Researcher: A lone tryptophan sits among leucines and arginines in the mostly helical site on our target, an Azospirillum protein annotated as containing an N-terminal MaoC-like dehydratase domain.

The target sequence is: MHLFDTLREGAAFGAQELHLSDALMERWTSLYPDDPPDGRMPAGMIAVASMRAYSSLVVPRPPGNIHGSQRYEMLRRPVVGERLTTRIACAGKELKRDRRWVHFDTETVGEDGTPCFRGRMTILWAA

The starting nanobody is: EVQLVESGGGLVQPGGSLRLSCAASGRTSGILTMAWFRQAPGQEREFVAGIDILFGETLYADSVRGRFTNSRDNSKNTLYLQMNSLRAEDTAVYYCAAVKLYLLDILASPEAYAYWGQGTLVTVSS

Co-folded model of the target and the binder:
Amino acid sequence: MHLFDTLREGAAFGAQELHLSDALMERWTSLYPDDPPDGRMPAGMIAVASMRAYSSLVVPRPPGNIHGSQRYEMLRRPVVGERLTTRIACAGKELKRDRRWVHFDTETVGEDGTPCFRGRMTILWAA
Amino acid sequence: EVQLVESGGGLVQPGGSLRLSCAASGRTSGILTMAWFRQAPGQEREFVAGIDILFGETLYADSVRGRFTNSRDNSKNTLYLQMNSLRAEDTAVYYCAAVKLYLLDILASPEAYAYWGQGTLVTVSS
């Protein structure tokens, strides 16, 4: 269980692959017809892919965590068909007014290792 | 506006099975996470099972893993919970919940979900 007291800045939680398959693009277009892939990773999917890495790699975690904020830096927009790898690590934690804040950094790279985008998530930690 | 309607609750013997349904209607575009919660009398709502609509990935509370199966029919906008090997402690009102934003942890607290159904009662007798 990843508790606030045991989380450490610099802790790595591994990596997750994502294939930007045609099937995934079809499901995205069904959910978000106004954000089509147009041969490239849809703009909104960047955040969803980063959240997927958090959800699957930072486990187990206490129930009741609340997403506070996030930001992303785009380096290059991935293309449909690419296989991406996202890594996530703890970037720090803060106790403010009895609230537990945990920060995570993500980095998503292509198969050749070149960076595609980076993110910072801030989560209100339940325990 | 998103509306969630649960059905399929009822009275069942221990060891029995039930299948719950949650039909979503209205402005459902952008829903990324759906989940089942349950609440027994005098208890707080607890997470049961969740599903990621985009990737189809599912997660279960430890208390139901191996007994409950979460699934979704995308063509009907319906979430299902197959509950097998039911126990007395599974007695609760079961709620369907949904949220449109990717900010959500599938195991997040009930406060993280924006849309809720009115619930369906499951009673496991004995």
């Amino acid at each position: 269980m990843h508790l606030f007291d045991t989380l450490r800045e610099g802790a790595a939680f591994g990596a997750q692959e994502l294939h930007l398959s045609d099937a995934l693009m079809e499901r995205w277009t069904s959910l978000y017809p106004d954000d089509p892939p147009d041969g490239r990773m849809p703009a909104g999917m960047i955040a969803v892919a980063s959240m997927r890495a958090y959800s699957s790699l930072v486990v187990p975690r206490p129930p009741g965590n609340i997403h506070g904020s996030q930001r992303y830096e785009m380096l290059r927009r991935p293309v449909v068909g690419e296989r991406l790898t996202t890594r996530i690590a703890c970037a720090g934690k803060e106790l403010k007014r009895d609230r537990r804040w945990v920060h995570f950094d993500t980095e998503t790279v292509g198969e050749d290792g070149t960076p595609c985008f980076r993110g910072r998530m801030t989560i209100l930690w339940a325990a | 506006e998103v509306q969630l309607v649960e059905s399929g609750g009822g009275l069942v013997q221990p060891g029995g099975s039930l299948r719950l349904s949650c039909a979503a209607s209205g402005r459902t575009s952008g829903i990324l996470t759906m989940a089942w919660f349950r609440q027994a009398p005098g208890q707080e709502r607890e997470f049961v099972a969740g599903i990621d609509i985009l990737f189809g990935e599912t997660l279960y509370a430890d208390s139901v893993r191996g007994r409950f199966t979460n699934s979704r029919d995308n063509s009907k906008n319906t979430l299902y919970l197959q509950m097998n090997s039911l126990r007395a402690e599974d007695t609760a009102v079961y709620y369907c919940a949904a949220v449109k934003l990717y900010l959500l942890d599938i195991l997040a607290s009930p406060e993280a979900y924006a849309y809720w159904g009115q619930g369906t009662l499951v009673t496991v007798s004995s």

Modeller: Every structure and binding effect here is computed, not measured. Numbering runs sequentially along each chain, not by an antibody scheme. The starting design, our current lead, has no reliable docked position.

Researcher: Would Ile106→Gly + Ala108→Gly be expected to raise or lower binding?

Modeller: Neither, most likely. Removing these CDR3 side chains should loosen the loop, but the candidate still finds no definite placement. The current lead stays.

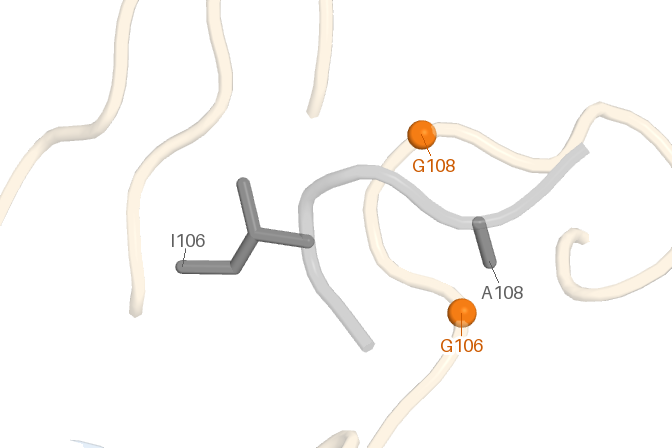
Ile106→Gly + Ala108→Gly, with old side chains gray and new residues orange; target residues, blue in these close-ups, are too distant to appear. In every panel, a dashed line is a polar contact in that particular model; the description keeps to bonds found in a majority of the models.

Researcher: Does Leu54→Asn + Lys100→Gln + Asp105→Asn bring stronger binding?

Modeller: No, predicted binding weakens, so these are dropped. CDR2 loses a hydrophobic side chain and CDR3 two charges, but with neither design clearly docked, contacts cannot say why.

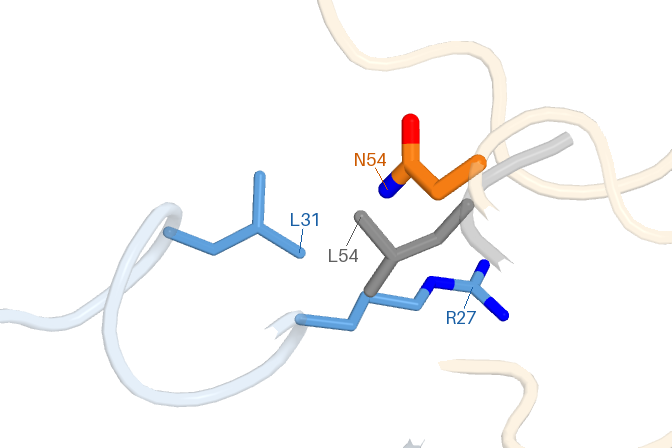
Leu54→Asn beside target Arg27 and Leu31.

Researcher: Is complex formation favoured by Leu107→Arg + Ala108→Pro + Ser109→Gly?

Modeller: It is predicted to be about unaffected. Adding a charge and altering the CDR3 backbone leaves the placement uncertain, and the current lead stands.

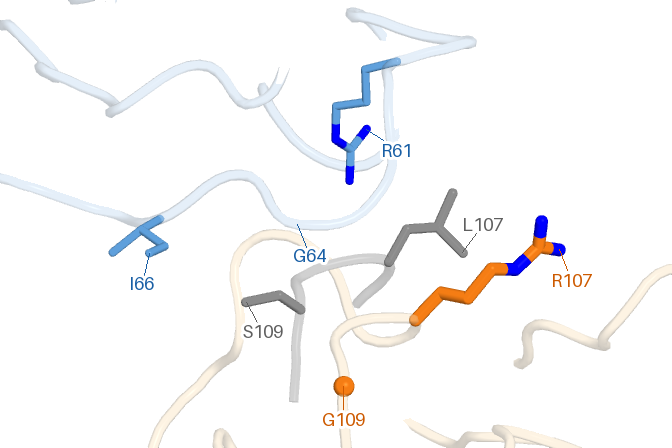
Leu107→Arg and Ser109→Gly near target Arg61, Gly64 and Ile66.

Researcher: Tighter or looser after Leu107→Phe + Ala108→Pro + Ser109→Arg?

Modeller: Neither, really, as modelled. The new Arg109 grazes target Pro63 and Gly64, while Phe107 and Pro108 make no lasting contact. This stretch seems to offer little grip, and nothing is kept.

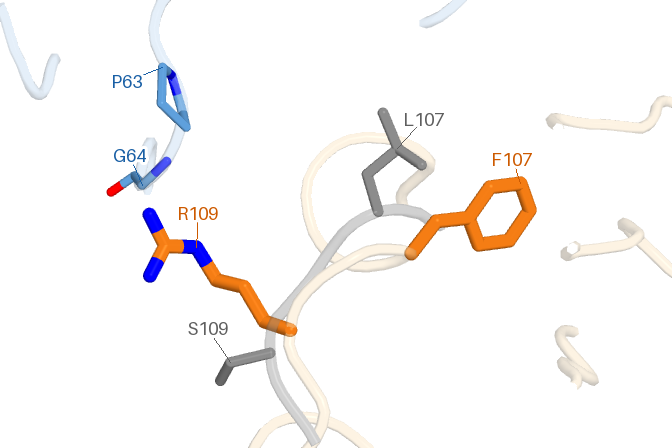
Ser109→Arg and Leu107→Phe near target Pro63 and Gly64.

Researcher: Would Glu57→Gln + Tyr102→Thr + Leu107→Met raise or lower binding?

Modeller: Lower it, most likely, so they are discarded. CDR2 gives up an acid and CDR3 an aromatic ring, though there is no trustworthy interface to explain the decline.

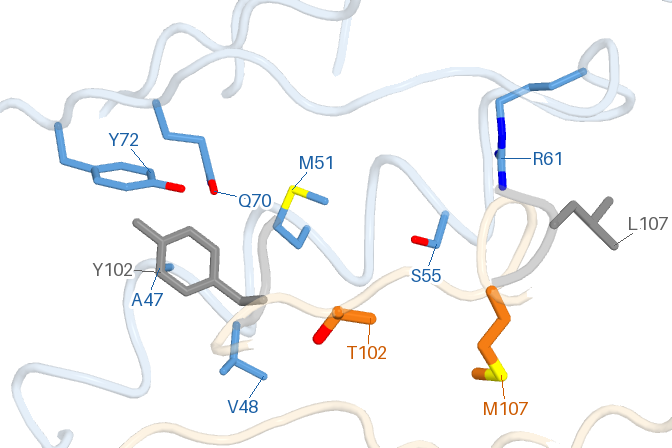
Tyr102→Thr and Leu107→Met, with target residues including Val48, Met51 and Arg61.

Researcher: Does Phe55→Ile + Leu103→Tyr strengthen binding?

Modeller: No, computed binding weakens. A ring leaves CDR2 and another enters CDR3, but the docking remains too uncertain to blame either. We keep the starting design.

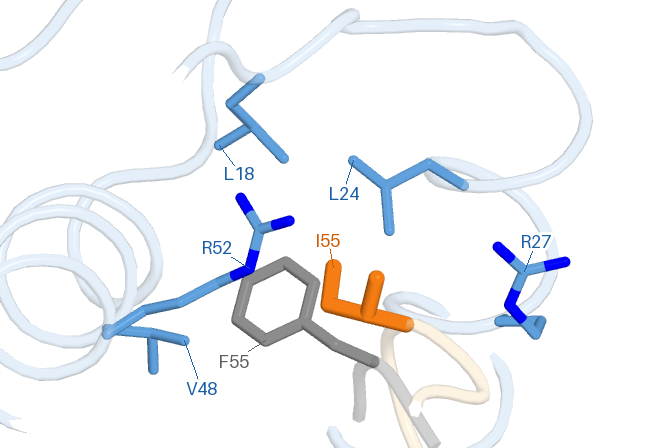
Phe55→Ile among target Leu18, Leu24, Arg27, Val48 and Arg52.

Researcher: Is the complex favoured or disfavoured by Ile31→Leu + Ile53→Tyr?

Modeller: Favoured in the prediction, and a definite binding position emerges. Tyr53 in CDR2 lies against target Arg27 and Leu31 and hydrogen-bonds to target Ser30. A ring tipped with a hydroxyl suits that partly oily, partly polar helix face. The binder's own Leu31, in CDR1, only brushes target Leu31. Both edits enter the current lead and share the credit.

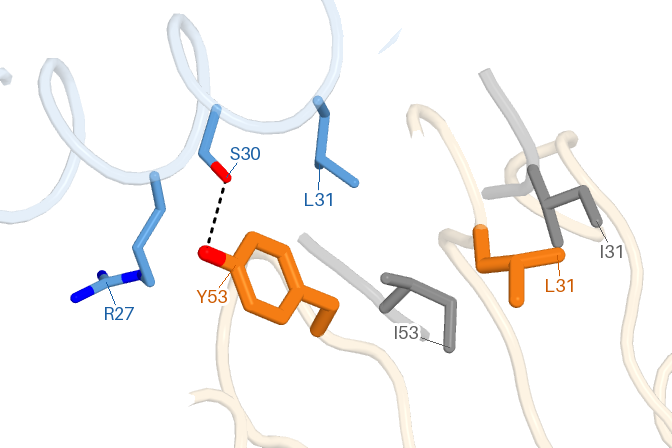
Ile53→Tyr and Ile31→Leu beside target Arg27, Ser30 and Leu31.

Researcher: Tighter or looser after Gly30→Glu + Glu57→Asp + Leu104→Pro?

Modeller: Much tighter, as predicted, and this becomes the current lead. In CDR3, Leu104 rested on target Met51, Tyr54 and His67. Pro104 keeps the first two, adds target Ser55, and accepts a backbone hydrogen bond from target Arg61. Its ring may stiffen the loop in a useful shape. Asp57 preserves Glu57's salt bridge to target Arg52, while Glu30 loses glycine's backbone hydrogen bond to target Leu31.

Elsewhere, binder Leu32 and Lys100 engage target Leu31, the Tyr53 backbone bonds to target Arg27, and Asp105 loses some packing against target Arg61. No single edit can claim the gain.

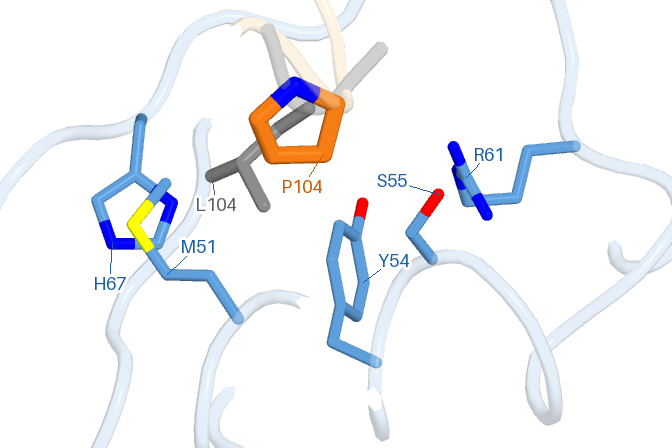
Leu104→Pro with target Met51, Tyr54, Ser55, Arg61 and His67.

Researcher: Would Leu101→Gly + Ala114→Asp raise or lower binding?

Modeller: Lower it, most likely, so the current lead holds. Neither CDR3 residue had a persistent contact, and Gly101 merely skims target Tyr32. Yet the nanobody shifts, losing Tyr53's hydrogen bond to target Ser30 and the Leu32 and Lys100 contacts with target Leu31. The original residues may support the loop's shape.

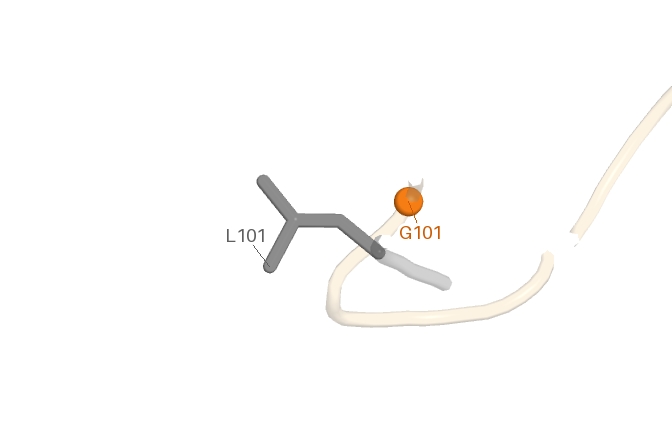
Leu101→Gly, with no target residue near enough to be drawn.

Researcher: Does Ser29→Leu + Leu54→Met + Phe55→Trp give stronger binding?

Modeller: No, predicted binding weakens sharply, the docking becomes unreliable, and the candidate is dropped. Ser29 was peripheral, but Leu54 nestled against target Leu24, Arg27, Trp28 and Leu31, and Phe55 against target Leu18, Leu24, Val48 and Arg52. This largely hydrophobic patch may be selective about shape, fitting a flexible methionine or bulkier tryptophan poorly.

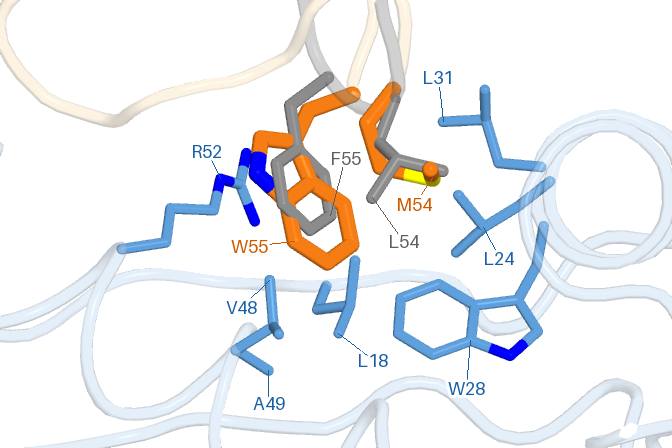
Phe55→Trp and Leu54→Met, with target residues including Leu24, Trp28, Val48 and Arg52.

Researcher: Is the complex favoured by Asp57→Glu + Lys100→Gly + Pro104→Tyr?

Modeller: Strongly disfavoured in the model, with no clear placement left, so none is kept. Glu57 reached target Arg52 earlier, making it the least likely cause. Gly100 removes a side chain that bonded to the backbone of target Leu31 and leaned on target Tyr32. Tyr104 may be too large where leucine and proline both fit.

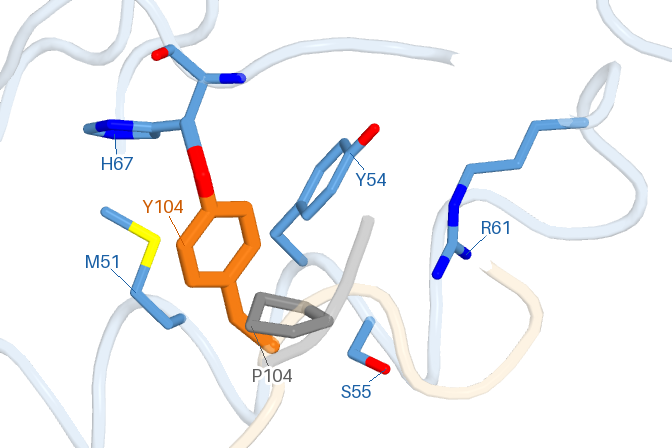
Pro104→Tyr with target Met51, Tyr54, Ser55, Arg61 and His67.

Researcher: Tighter or looser after Asp57→Pro + Asp105→Tyr?

Modeller: Far looser by prediction, with no dependable docking, and the current lead stays. Asp57 paired with target Arg52, while Asp105 formed a salt bridge with target Arg61 and a hydrogen bond with target Tyr54. Neither replacement is charged, so losing both ion pairs is a plausible cause, though proline could also distort CDR2.

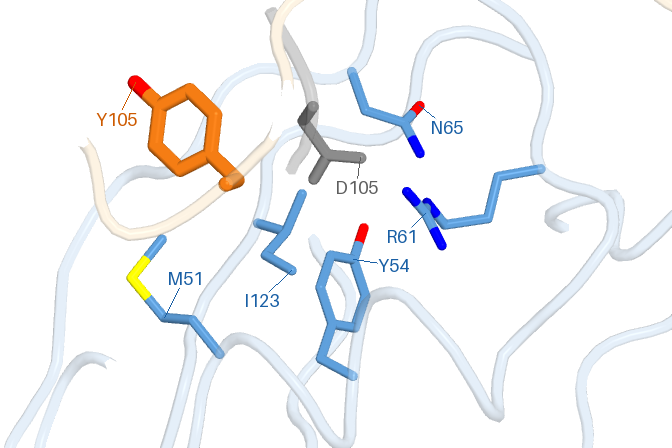
Asp105→Tyr, with target residues including Tyr54, Arg61 and Asn65.

Researcher: Would Ser29→His + Phe55→Ile + Tyr102→Gln raise or lower binding?

Modeller: Lower it greatly, most likely. The docking dissolves and the edits are discarded. Ser29 made only glancing contact, but Phe55 and Tyr102 both pressed on target Val48 and Arg52, with Tyr102 also covering target Met51. Flat rings pack well against such side chains, and smaller replacements probably leave gaps.

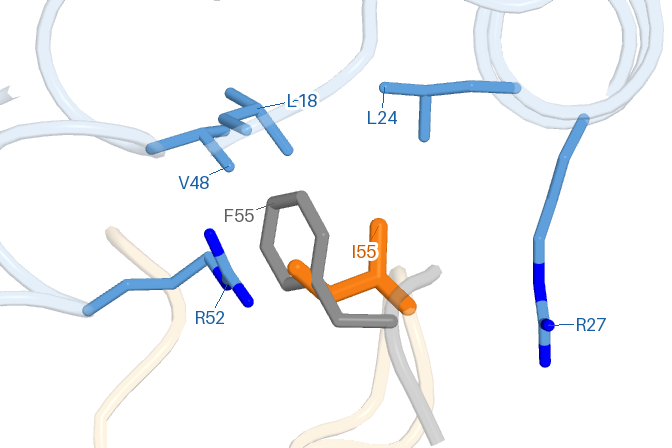
Phe55→Ile beside target Leu18, Leu24, Arg27, Val48 and Arg52.

Researcher: Does Glu30→Gly + Gly56→Glu + Ile106→Gly bring stronger binding?

Modeller: Yes, stronger binding is predicted, and all three join the current lead. Restored Gly30 regains the backbone hydrogen bond to target Leu31. Glu56 forms a salt bridge with target Arg27, where glycine offered nothing, and Gly106 gives up only a faint touch on target Asn65.

Binder Leu54 also reaches target Met45, Phe55 reaches target Ala49, and Tyr102 bonds to target Ser55. These gains apparently outweigh losing Tyr53's backbone bond to target Arg27 and Lys100's hold on target Leu31 and Tyr32.

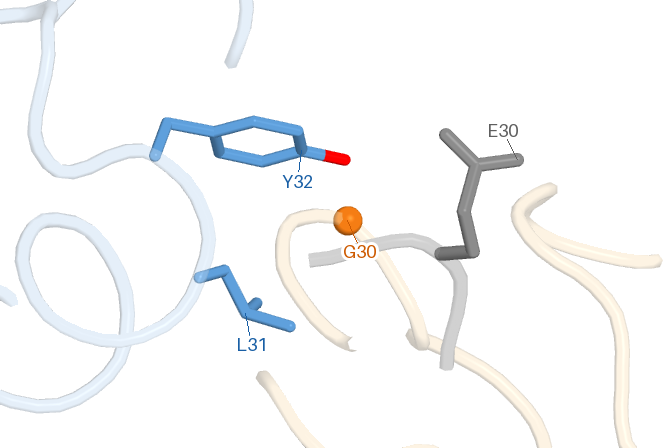
Glu30→Gly beside target Leu31 and Tyr32.

Researcher: Is the complex favoured or disfavoured by Leu32→Phe + Tyr53→Val?

Modeller: Favoured, as computed, so this is now the current lead. Leu32 touched only target Leu31, whereas the larger Phe32 also spans target Tyr32 and Val48, extending the hydrophobic contact. Val53 stays on target Leu31 and recovers the backbone bond to target Arg27. It cannot keep tyrosine's hydrogen bond to target Ser30, but framework Asn74 supplies one.

Pro104 gains a backbone bond to target Ser55 as Tyr102 loses its own, and Leu54 leaves target Leu31. Tyrosine at 53 is evidently dispensable, at least alongside Phe32.

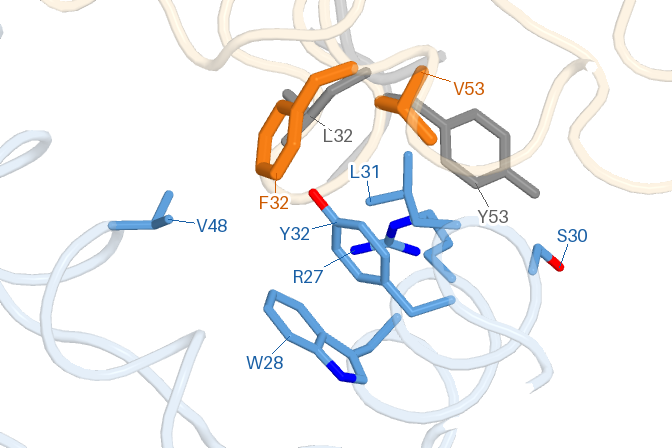
Leu32→Phe and Tyr53→Val, with target residues including Arg27, Ser30, Leu31, Tyr32 and Val48.

Researcher: Tighter or looser after Tyr102→Asn + Asp105→Trp?

Modeller: Much looser in the prediction, so both are dropped. Asn102 bonds to target Tyr32 and still touches target Val48, but abandons target Met51 and Arg52. Trp105 rests on target Met51 and His67, forfeiting aspartate's salt bridge to target Arg61 and hydrogen bonds to target Tyr54 and His67. The nanobody shifts, and other contacts go, including Asn74's bond to target Ser30. Bulk seems a poor substitute for that polar network.

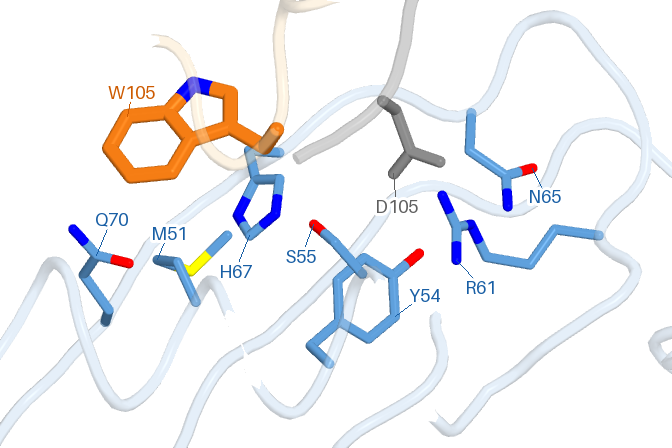
Asp105→Trp, with target residues including Met51, Tyr54, Arg61 and His67.

Researcher: Which design comes out best overall?

Modeller: The current lead, with a confidently modelled interface and far stronger predicted binding than the start. It carries Ile31→Leu + Leu32→Phe + Ile53→Val + Gly56→Glu + Glu57→Asp + Leu104→Pro + Ile106→Gly.

Its sequence is: EVQLVESGGGLVQPGGSLRLSCAASGRTSGLFTMAWFRQAPGQEREFVAGIDVLFEDTLYADSVRGRFTNSRDNSKNTLYLQMNSLRAEDTAVYYCAAVKLYLPDGLASPEAYAYWGQGTLVTVSS

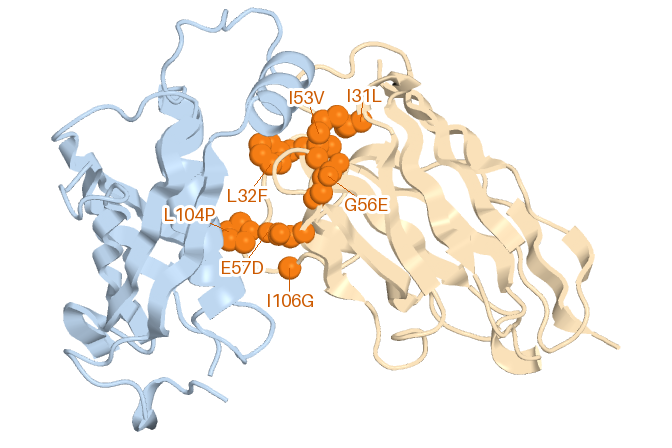
The whole final complex, with the target pale blue, the binder pale orange and side chains that differ from the start as orange spheres.

Researcher: What does this target want from a binder?

Modeller: The predictions favour a hydrophobic centre: binder Leu54 against target Leu24 and Trp28, with aromatic rings at 32, 55 and 102 around target Val48. They also favour acids facing three target arginines: Glu56 at Arg27, Asp57 at Arg52 and Asp105 at Arg61. Binder Gly30, Val53 and Pro104 add backbone hydrogen bonds, with the latter two providing compact packing.

Since edits always came in groups, individual preferences are inferences. The predictions argue against removing the acids at 57 and 105, reshaping Leu54 or Phe55, shrinking Tyr102, or placing a large aromatic at 104. Even residues with little contact, such as binder Leu101, may be worth preserving to hold the loop in place.